# Fitting a minibinder around a phenylalanine on a glyoxalase-family protein

A phenylalanine on a β-strand sits at the heart of this site on the glyoxalase/fosfomycin resistance/dioxygenase domain-containing protein from Actinomycetes. An 83-residue minibinder gathers around it with helix 3, helix 4 and the loop between them. All structures and binding changes here are computational predictions, not experimental observations.

Target sequence: MSITTTTHLNFRGDARQALEFYQSVFGGAVSIATYGDVGMPKDAPGTDRVVFGQLESEDGFRVMAYDILGASAGPTPGGSTRRENGVTLTDQPFFVSVRSTALEEAQTYWDKLSAGASVIEPLAASAWSRGFGMLTDGFGVTWILDVAADDHAG

Starting binder: GKKEVKAIADEFLAGDPFEASDEEIDSLVREVRTNLSKEEQIEIFQYLFRAMLEMSGGIFSGDIKAVIRIIENLKEVKRELEQ

In silico complex, binder last:
Amino acid sequence: MSITTTTHLNFRGDARQALEFYQSVFGGAVSIATYGDVGMPKDAPGTDRVVFGQLESEDGFRVMAYDILGASAGPTPGGSTRRENGVTLTDQPFFVSVRSTALEEAQTYWDKLSAGASVIEPLAASAWSRGFGMLTDGFGVTWILDVAADDHAG
Amino acid sequence: GKKEVKAIADEFLAGDPFEASDEEIDSLVREVRTNLSKEEQIEIFQYLFRAMLEMSGGIFSGDIKAVIRIIENLKEVKRELEQ
């Protein structure tokens, strides 16, 4: 018996656009239902907003998302996150971390994910990491992309 | 009729819909789509969605393939009705 986790990203009207953007980065299938789809009147405020959304890629990436009903329209605030002397300073309660097996793979996701992003730490290898990068995307989500340590066998 | 299909939907909900096989989901969708008017199909799919949302505590997690299939069919029926 095992447990799994799923990240739920909560937006203020941007959930569809965010999921479609992440689909362009990670691939996979997007499934969306709006409040209207499940019974909200056609002309009610927020009827076109997302009550349920999921992206699931064949590489195992999975997120769920929805639009908070009644929230003020606009982008989700991305907060303040920075790196100083190798230490991360943030006002955010979480980040989303994506680990790749090779820097080349991580670079592919990074190049797409960084469109419209605020880069906190550019993706690069170092003496102690095969790749690490950090950004806040245009939807206010802060991402870490890193590369798994070499399998020893390795 | 609607009464019979509603009973089938209720049986599906009672049988742990989050662990339903593709075959069980297909059978349910077929019963709804073949035995009801389009307006009734929308009502039953919306009922299923709301029931499954309540069973999940107001937010979905875990295996949601039945939820996705219900949403896809609901959207298709709405599209057909609007033609």
């Amino acid at each position: 018996m095992s447990i799994t986790t799923t990240t739920h990203l909560n937006f203020r009207g941007d959930a569809r656009q965010a999921l479609e953007f992440y689909q362009s980065v990670f691939g996979g299938a997007v499934s969306i239902a709006t409040y209207g789809d499940v019974g909200m009147p056609k002309d009610a405020p927020g009827t076109d907003r997302v009550v349920f959304g999921q992206l699931e890629s064949e590489d195992g990436f999975r997120v769920m998302a929805y639009d908070i009903l009644g929230a003020s329209a606009g982008p989700t605030p991305g907060g303040s996150t920075r790196r100083e002397n190798g230490v991360t300073l943030t006002d955010q309660p979480f980040f989303v971390s994506v680990r790749s097996t090779a820097l080349e793979e991580a670079q592919t996701y990074w190049d797409k994910l960084s469109a419209g992003a605020s880069v906190i730490e550019p993706l690069a290898a170092s003496a102690w990491s095969r790749g690490f990068g950090m950004l806040t995307d245009g939807f206010g989500v802060t991402w870490i992309l890193d590369v798994a340590a070499d399998d020893h066998a390795g | 009729g609607k009464k019979e299909v509603k009973a089938i939907a209720d049986e599906f909900l009672a049988g742990d819909p989050f662990e339903a096989s593709d075959e069980e989901i297909d059978s349910l969708v077929r019963e709804v789509r073949t035995n009801l008017s389009k307006e009734e199909q929308i009502e039953i799919f919306q009922y299923l969605f709301r029931a499954m949302l309540e069973m999940s505590g107001g937010i979905f997690s875990g295996d949601i393939k039945a939820v996705i299939r219900i949403i896809e069919n609901l959207k298709e029926v709405k599209r057909e009705l609007e033609q």

The phenylalanine is target F52, and beside it a target helix presents D37 and V38. Each mutant is made from, and compared with, the current lead, initially the starting binder.

## K78E

Binder K78, on helix 4, lies against target D37 and hydrogen-bonds to the backbone of G36 and D37. Glutamate here is predicted to weaken binding. No reliable pose emerges, but a carboxylate cannot donate those bonds and would probably repel D37.

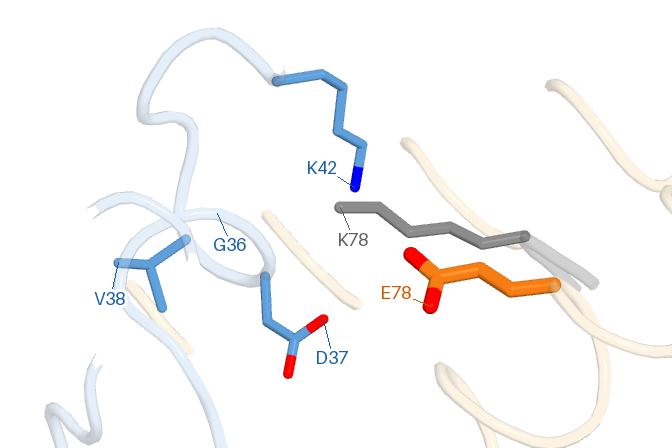
K78E near target G36, D37, V38 and K42, with the old side chain gray, the new one orange and target residues blue. Here and below, any dashes link polar atoms that lie close in one sampled model; the description keeps to bonds found in a majority of the models.

## G62W and I64D

In the binder's loop, G62 makes a backbone hydrogen bond to target R62, while I64 touches target F52 and M64. Together the mutations are predicted to be harmful. The pose is uncertain, and either tryptophan's bulk or a charge beside F52 could be responsible.

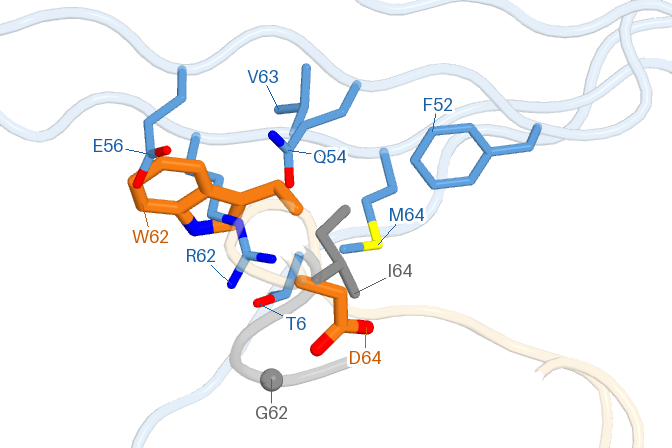
G62W and I64D, laid onto the earlier design's pose, near target F52, Q54, R62 and M64.

## F49I

From helix 3, binder F49 reaches target V38, V51 and F52. The model predicts weaker binding with isoleucine and cannot place the mutant confidently. A shorter, branched side chain may fail to span this hydrophobic patch.

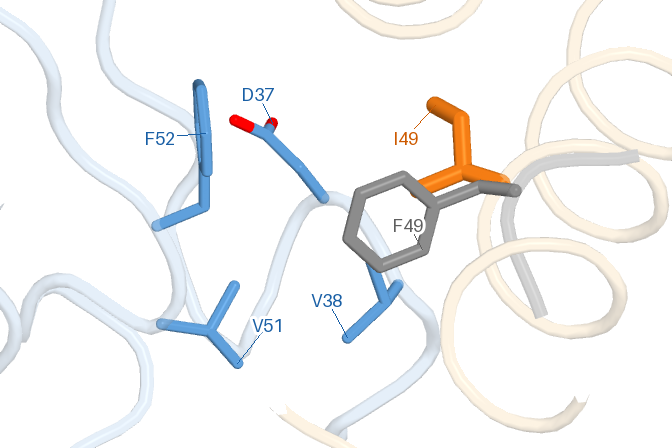
F49I with target D37, V38, V51 and F52.

## F60W and G62S

Binder F60 rests on target F52 and bonds through its backbone to H8, while binder G62 bonds to target R62. This pair is predicted to weaken binding. Without a dependable pose, crowding by the larger ring and a changed loop shape both remain possible.

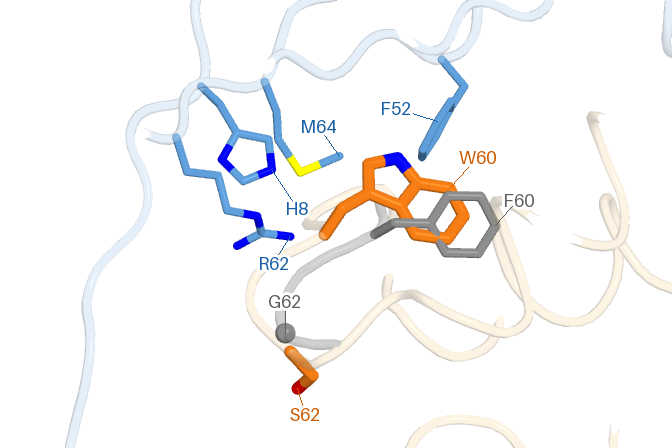
F60W and G62S beside target H8, F52, R62 and M64.

## Q46M

On helix 3, binder Q46 hydrogen-bonds to the backbone of target D37 and leans on V38. Methionine is predicted to be harmful. Its placement is unresolved, but it keeps roughly glutamine's length without the amide, suggesting that the hydrogen bond matters.

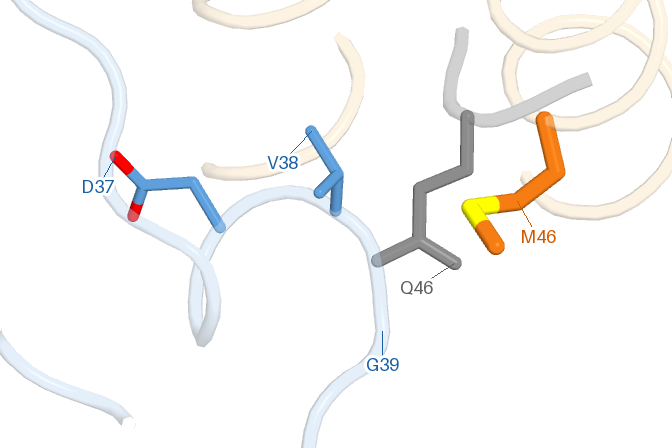
Q46M next to target D37, V38 and G39.

## S61A

Binder S61, in the loop, only grazes target H8 and M64. Alanine is predicted to be harmless but no improvement, so it is not kept. A61 has no steady contact, and elsewhere binder V67 gains target F52 as binder I64 loses target M64. The hydroxyl seems to contribute little.

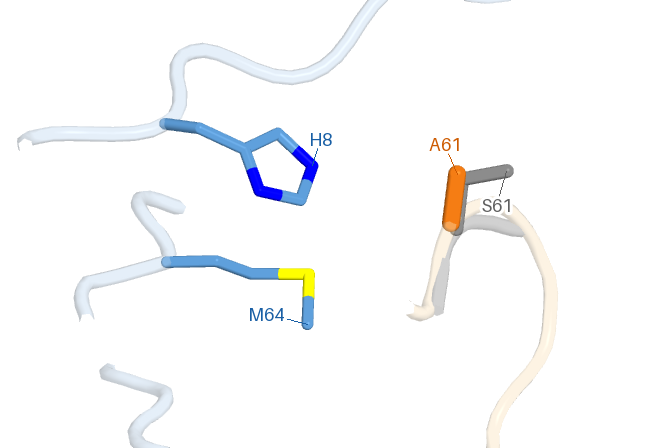
S61A with target H8 and M64.

## F49M and F60A

Both binder phenylalanines touch target F52, with F49 also covering V38 and V51. Replacing the two is predicted to weaken binding. No clear pose results; lost aromatic surface is a plausible cause, though the mutations cannot be separated.

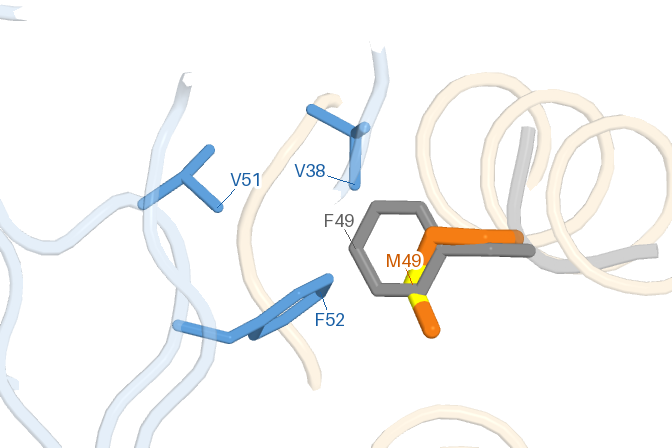
F49M beside target V38, V51 and F52.

## F60R and I71E

Binder F60 meets target F52 from the loop, and binder I71 meets A33 and F52 from helix 4. The combination is predicted to be harmful. The geometry is uncertain, but charges in this nonpolar patch would likely be costly to bury.

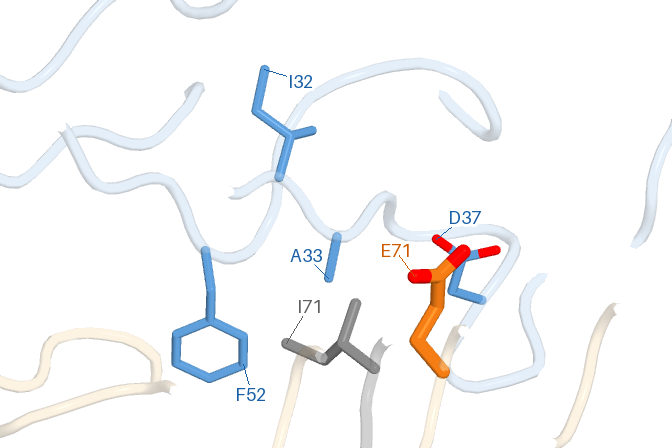
I71E among target I32, A33, D37 and F52.

## Q46R and I68S

Binder Q46 holds the backbone of target D37, while I68 on helix 4 sits against target S31 and F52. Binding is predicted to weaken, and the starting binder remains the current lead. With no trustworthy pose, either arginine's size or the packing lost with serine could explain it.

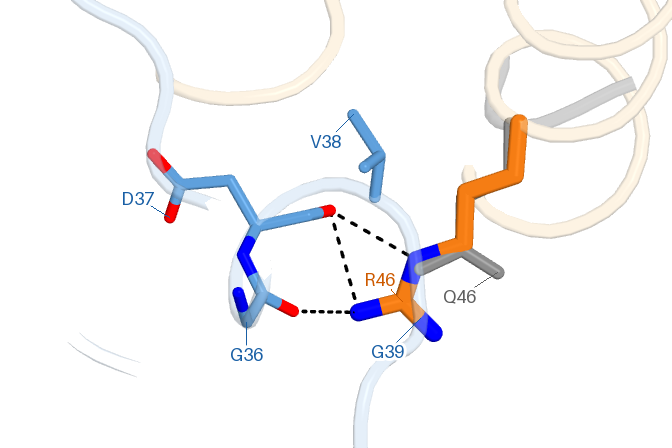
Q46R near target G36, D37, V38 and G39.

## R50W

Binder R50, on helix 3, hydrogen-bonds to the backbone of target V38. Tryptophan is predicted to strengthen binding, and this mutant becomes the current lead. W50 keeps the bond and also lies against V38, as suits an indole, which combines an NH donor with a broad nonpolar face. That packing apparently outweighs two losses in the loop: binder F60's bond to target H8 and binder I64's contact with target M64.

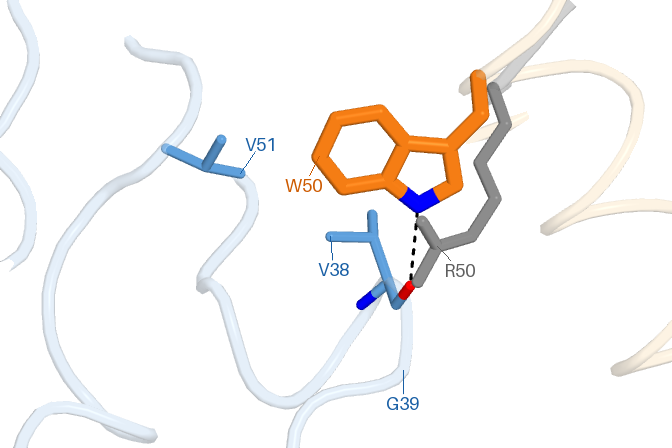
R50W with target V38, G39 and V51.

## Q46Y and L74Y

In the current lead, binder Q46 bonds to the backbone of target D37, and both it and L74 on helix 4 touch target V38. The tyrosines are predicted to weaken binding sharply. The complex is poorly defined; perhaps one or both rings crowd the target helix.

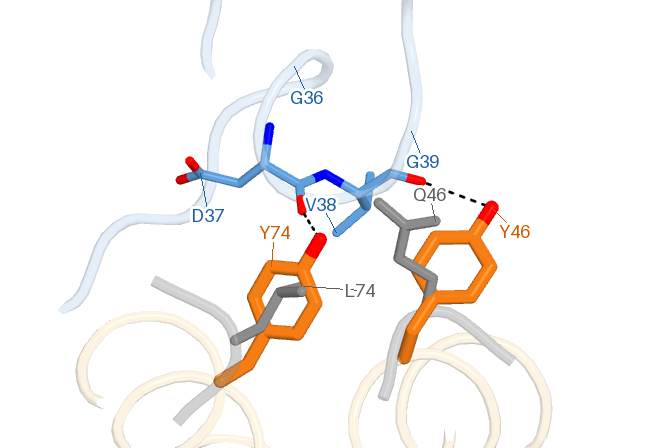
Q46Y and L74Y around target G36, D37, V38 and G39.

## K75I

Binder K75, on helix 4, hydrogen-bonds to the backbone of target I32 and lies along D37. This mutation is predicted to be harmful. I75 merely brushes those residues, probably because it is shorter and its side chain has no donor.

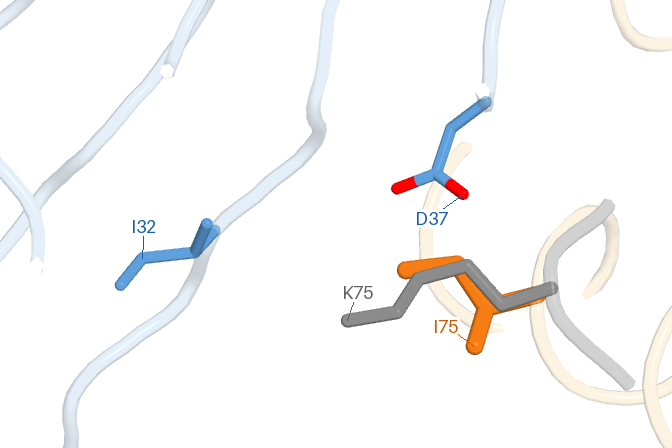
K75I beside target I32 and D37.

## Q46R

Binder Q46, with its bond to target D37 and contact with V38, now changes to arginine alone. The exchange is predicted to be harmless, without a gain, so glutamine stays. R46 bonds to the backbone of target G36 and D37 and touches V38 and G39. Meanwhile binder K78 trades its G36 bond for a salt bridge with D37, so gains and losses may cancel. This points to I68S as the likelier problem in the earlier pair, although that mutant lacks W50.

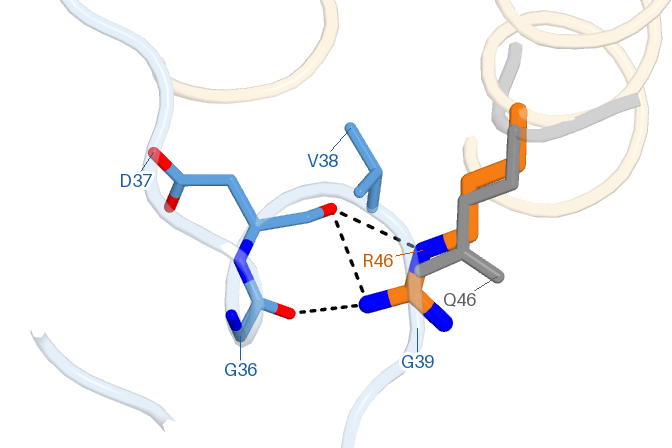
Q46R alongside target G36, D37, V38 and G39.

## F60S

Binder F60 still rests its ring on target F52. With serine, binding is predicted to weaken. S60 only skims target T6, H8 and R62, and binder G62 loses its backbone bond, although binder V67 reaches F52. The ring probably helps position the loop as well as covering F52.

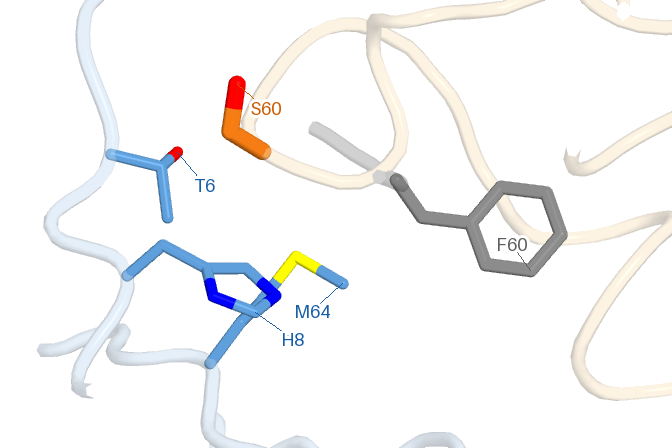
F60S near target T6, H8 and M64, with the old binder laid onto the new pose.

## Q46Y and F49I

Binder Q46 and F49 both contact target V38, and Q46 also bonds to D37. This mutant is predicted to be very harmful and has no settled pose. F49I is already unfavorable alone in the starting binder, and tyrosine may compound that by disrupting the hydrogen bond.

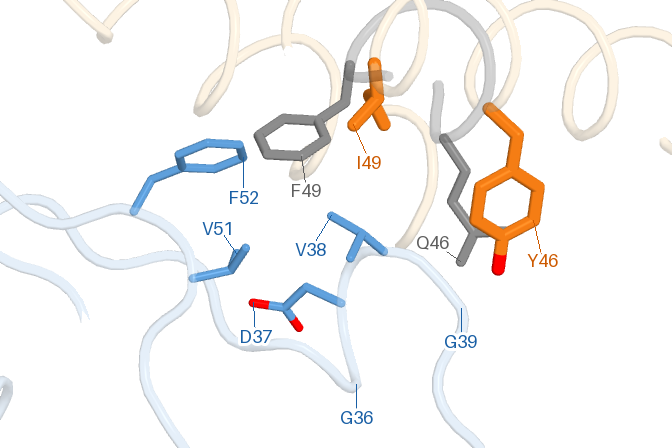
Q46Y and F49I with target D37, V38, V51 and F52.

## Q46Y and I71F

Binder Q46 engages target D37 and V38, while binder I71 covers A33 and F52. The model predicts much weaker binding, again without a convincing pose. Every mutant carrying Q46Y suffers a large loss, which casts suspicion on the rigid ring, though it is never tested alone.

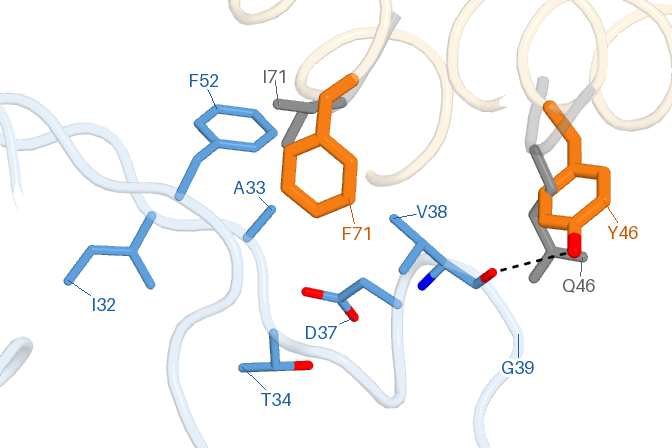
Q46Y and I71F near target A33, D37, V38 and F52.

## G62N and I64T

Binder G62 bonds through its backbone to target R62, and binder I64 touches target F52. The pair is predicted to be helpful, and both mutations enter the current lead. N62 keeps the backbone bond, while T64 contacts target F52 and M64 and hydrogen-bonds to Q54. Binder F49 also gains target V51, and binder V67 gains F52. Threonine plausibly suits this border, offering a methyl to the nonpolar side and a hydroxyl to the polar one, but neither mutation is isolated.

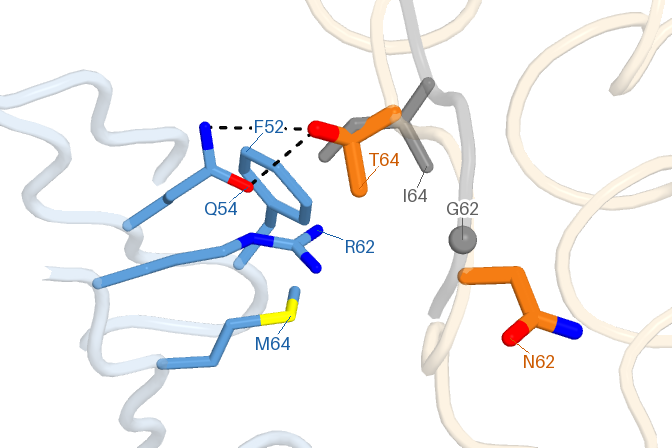
G62N and I64T with target F52, Q54, R62 and M64.

## N62G and K78I

Binder N62, bonded to target R62, returns to glycine, and isoleucine replaces binder K78, which touches target D37 and bonds to the backbone of G36 and D37. These mutations are predicted to strengthen binding, and both are kept. G62 retains its bond, I78 lies against D37, and binder E82 gains a salt bridge with target K42. Lysine's hydrogen bonds thus look dispensable, suggesting that K78E suffers mainly from its charge. How the gain divides between the two mutations is unknown.

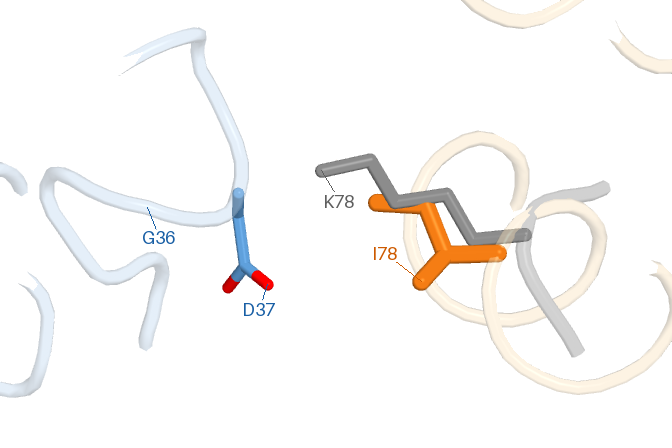
K78I beside target G36 and D37.

## R50W, I64T and K78I together

The best design overall carries these three mutations and is predicted to bind far more strongly than the start, with a confidently modelled interface.

Final binder: GKKEVKAIADEFLAGDPFEASDEEIDSLVREVRTNLSKEEQIEIFQYLFWAMLEMSGGIFSGDTKAVIRIIENLKEVIRELEQ

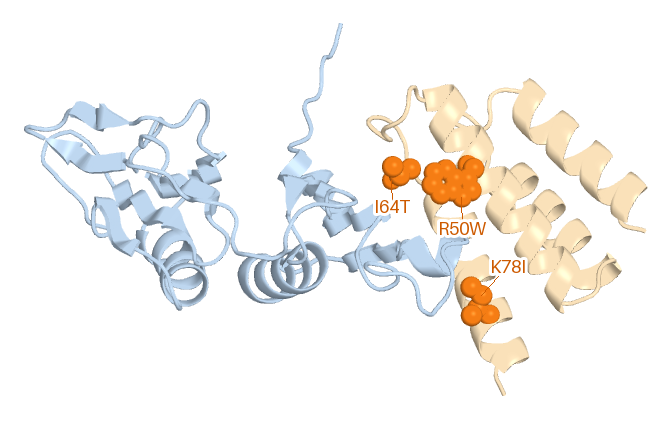
The whole final complex, target pale blue and binder pale orange, with side chains that differ from the start as orange spheres.

## What this target wants

The predictions favor a hydrophobic collar around target F52, built from binder F49, F60, V67, I68 and I71, with phenylalanine preferred at 49 and 60. At its edge, small polar T64 reaches target Q54, while the loop backbone at 61 and 62 holds target R62.

Exposed target backbone favors hydrogen-bond donors on the binder: glutamine or arginine at 46, lysine at 75, and at 50 a tryptophan that also covers target V38. Further along helix 4, the best model places isoleucine at 78 against target D37 and pairs E82 with target K42.

The predictions disfavor an acid at binder position 78, smaller side chains at 49 or 60, and losing the donor at 46 or 75. Paired mutations also argue, less directly, against charges around target F52, serine at binder 68 and tyrosine at binder 46.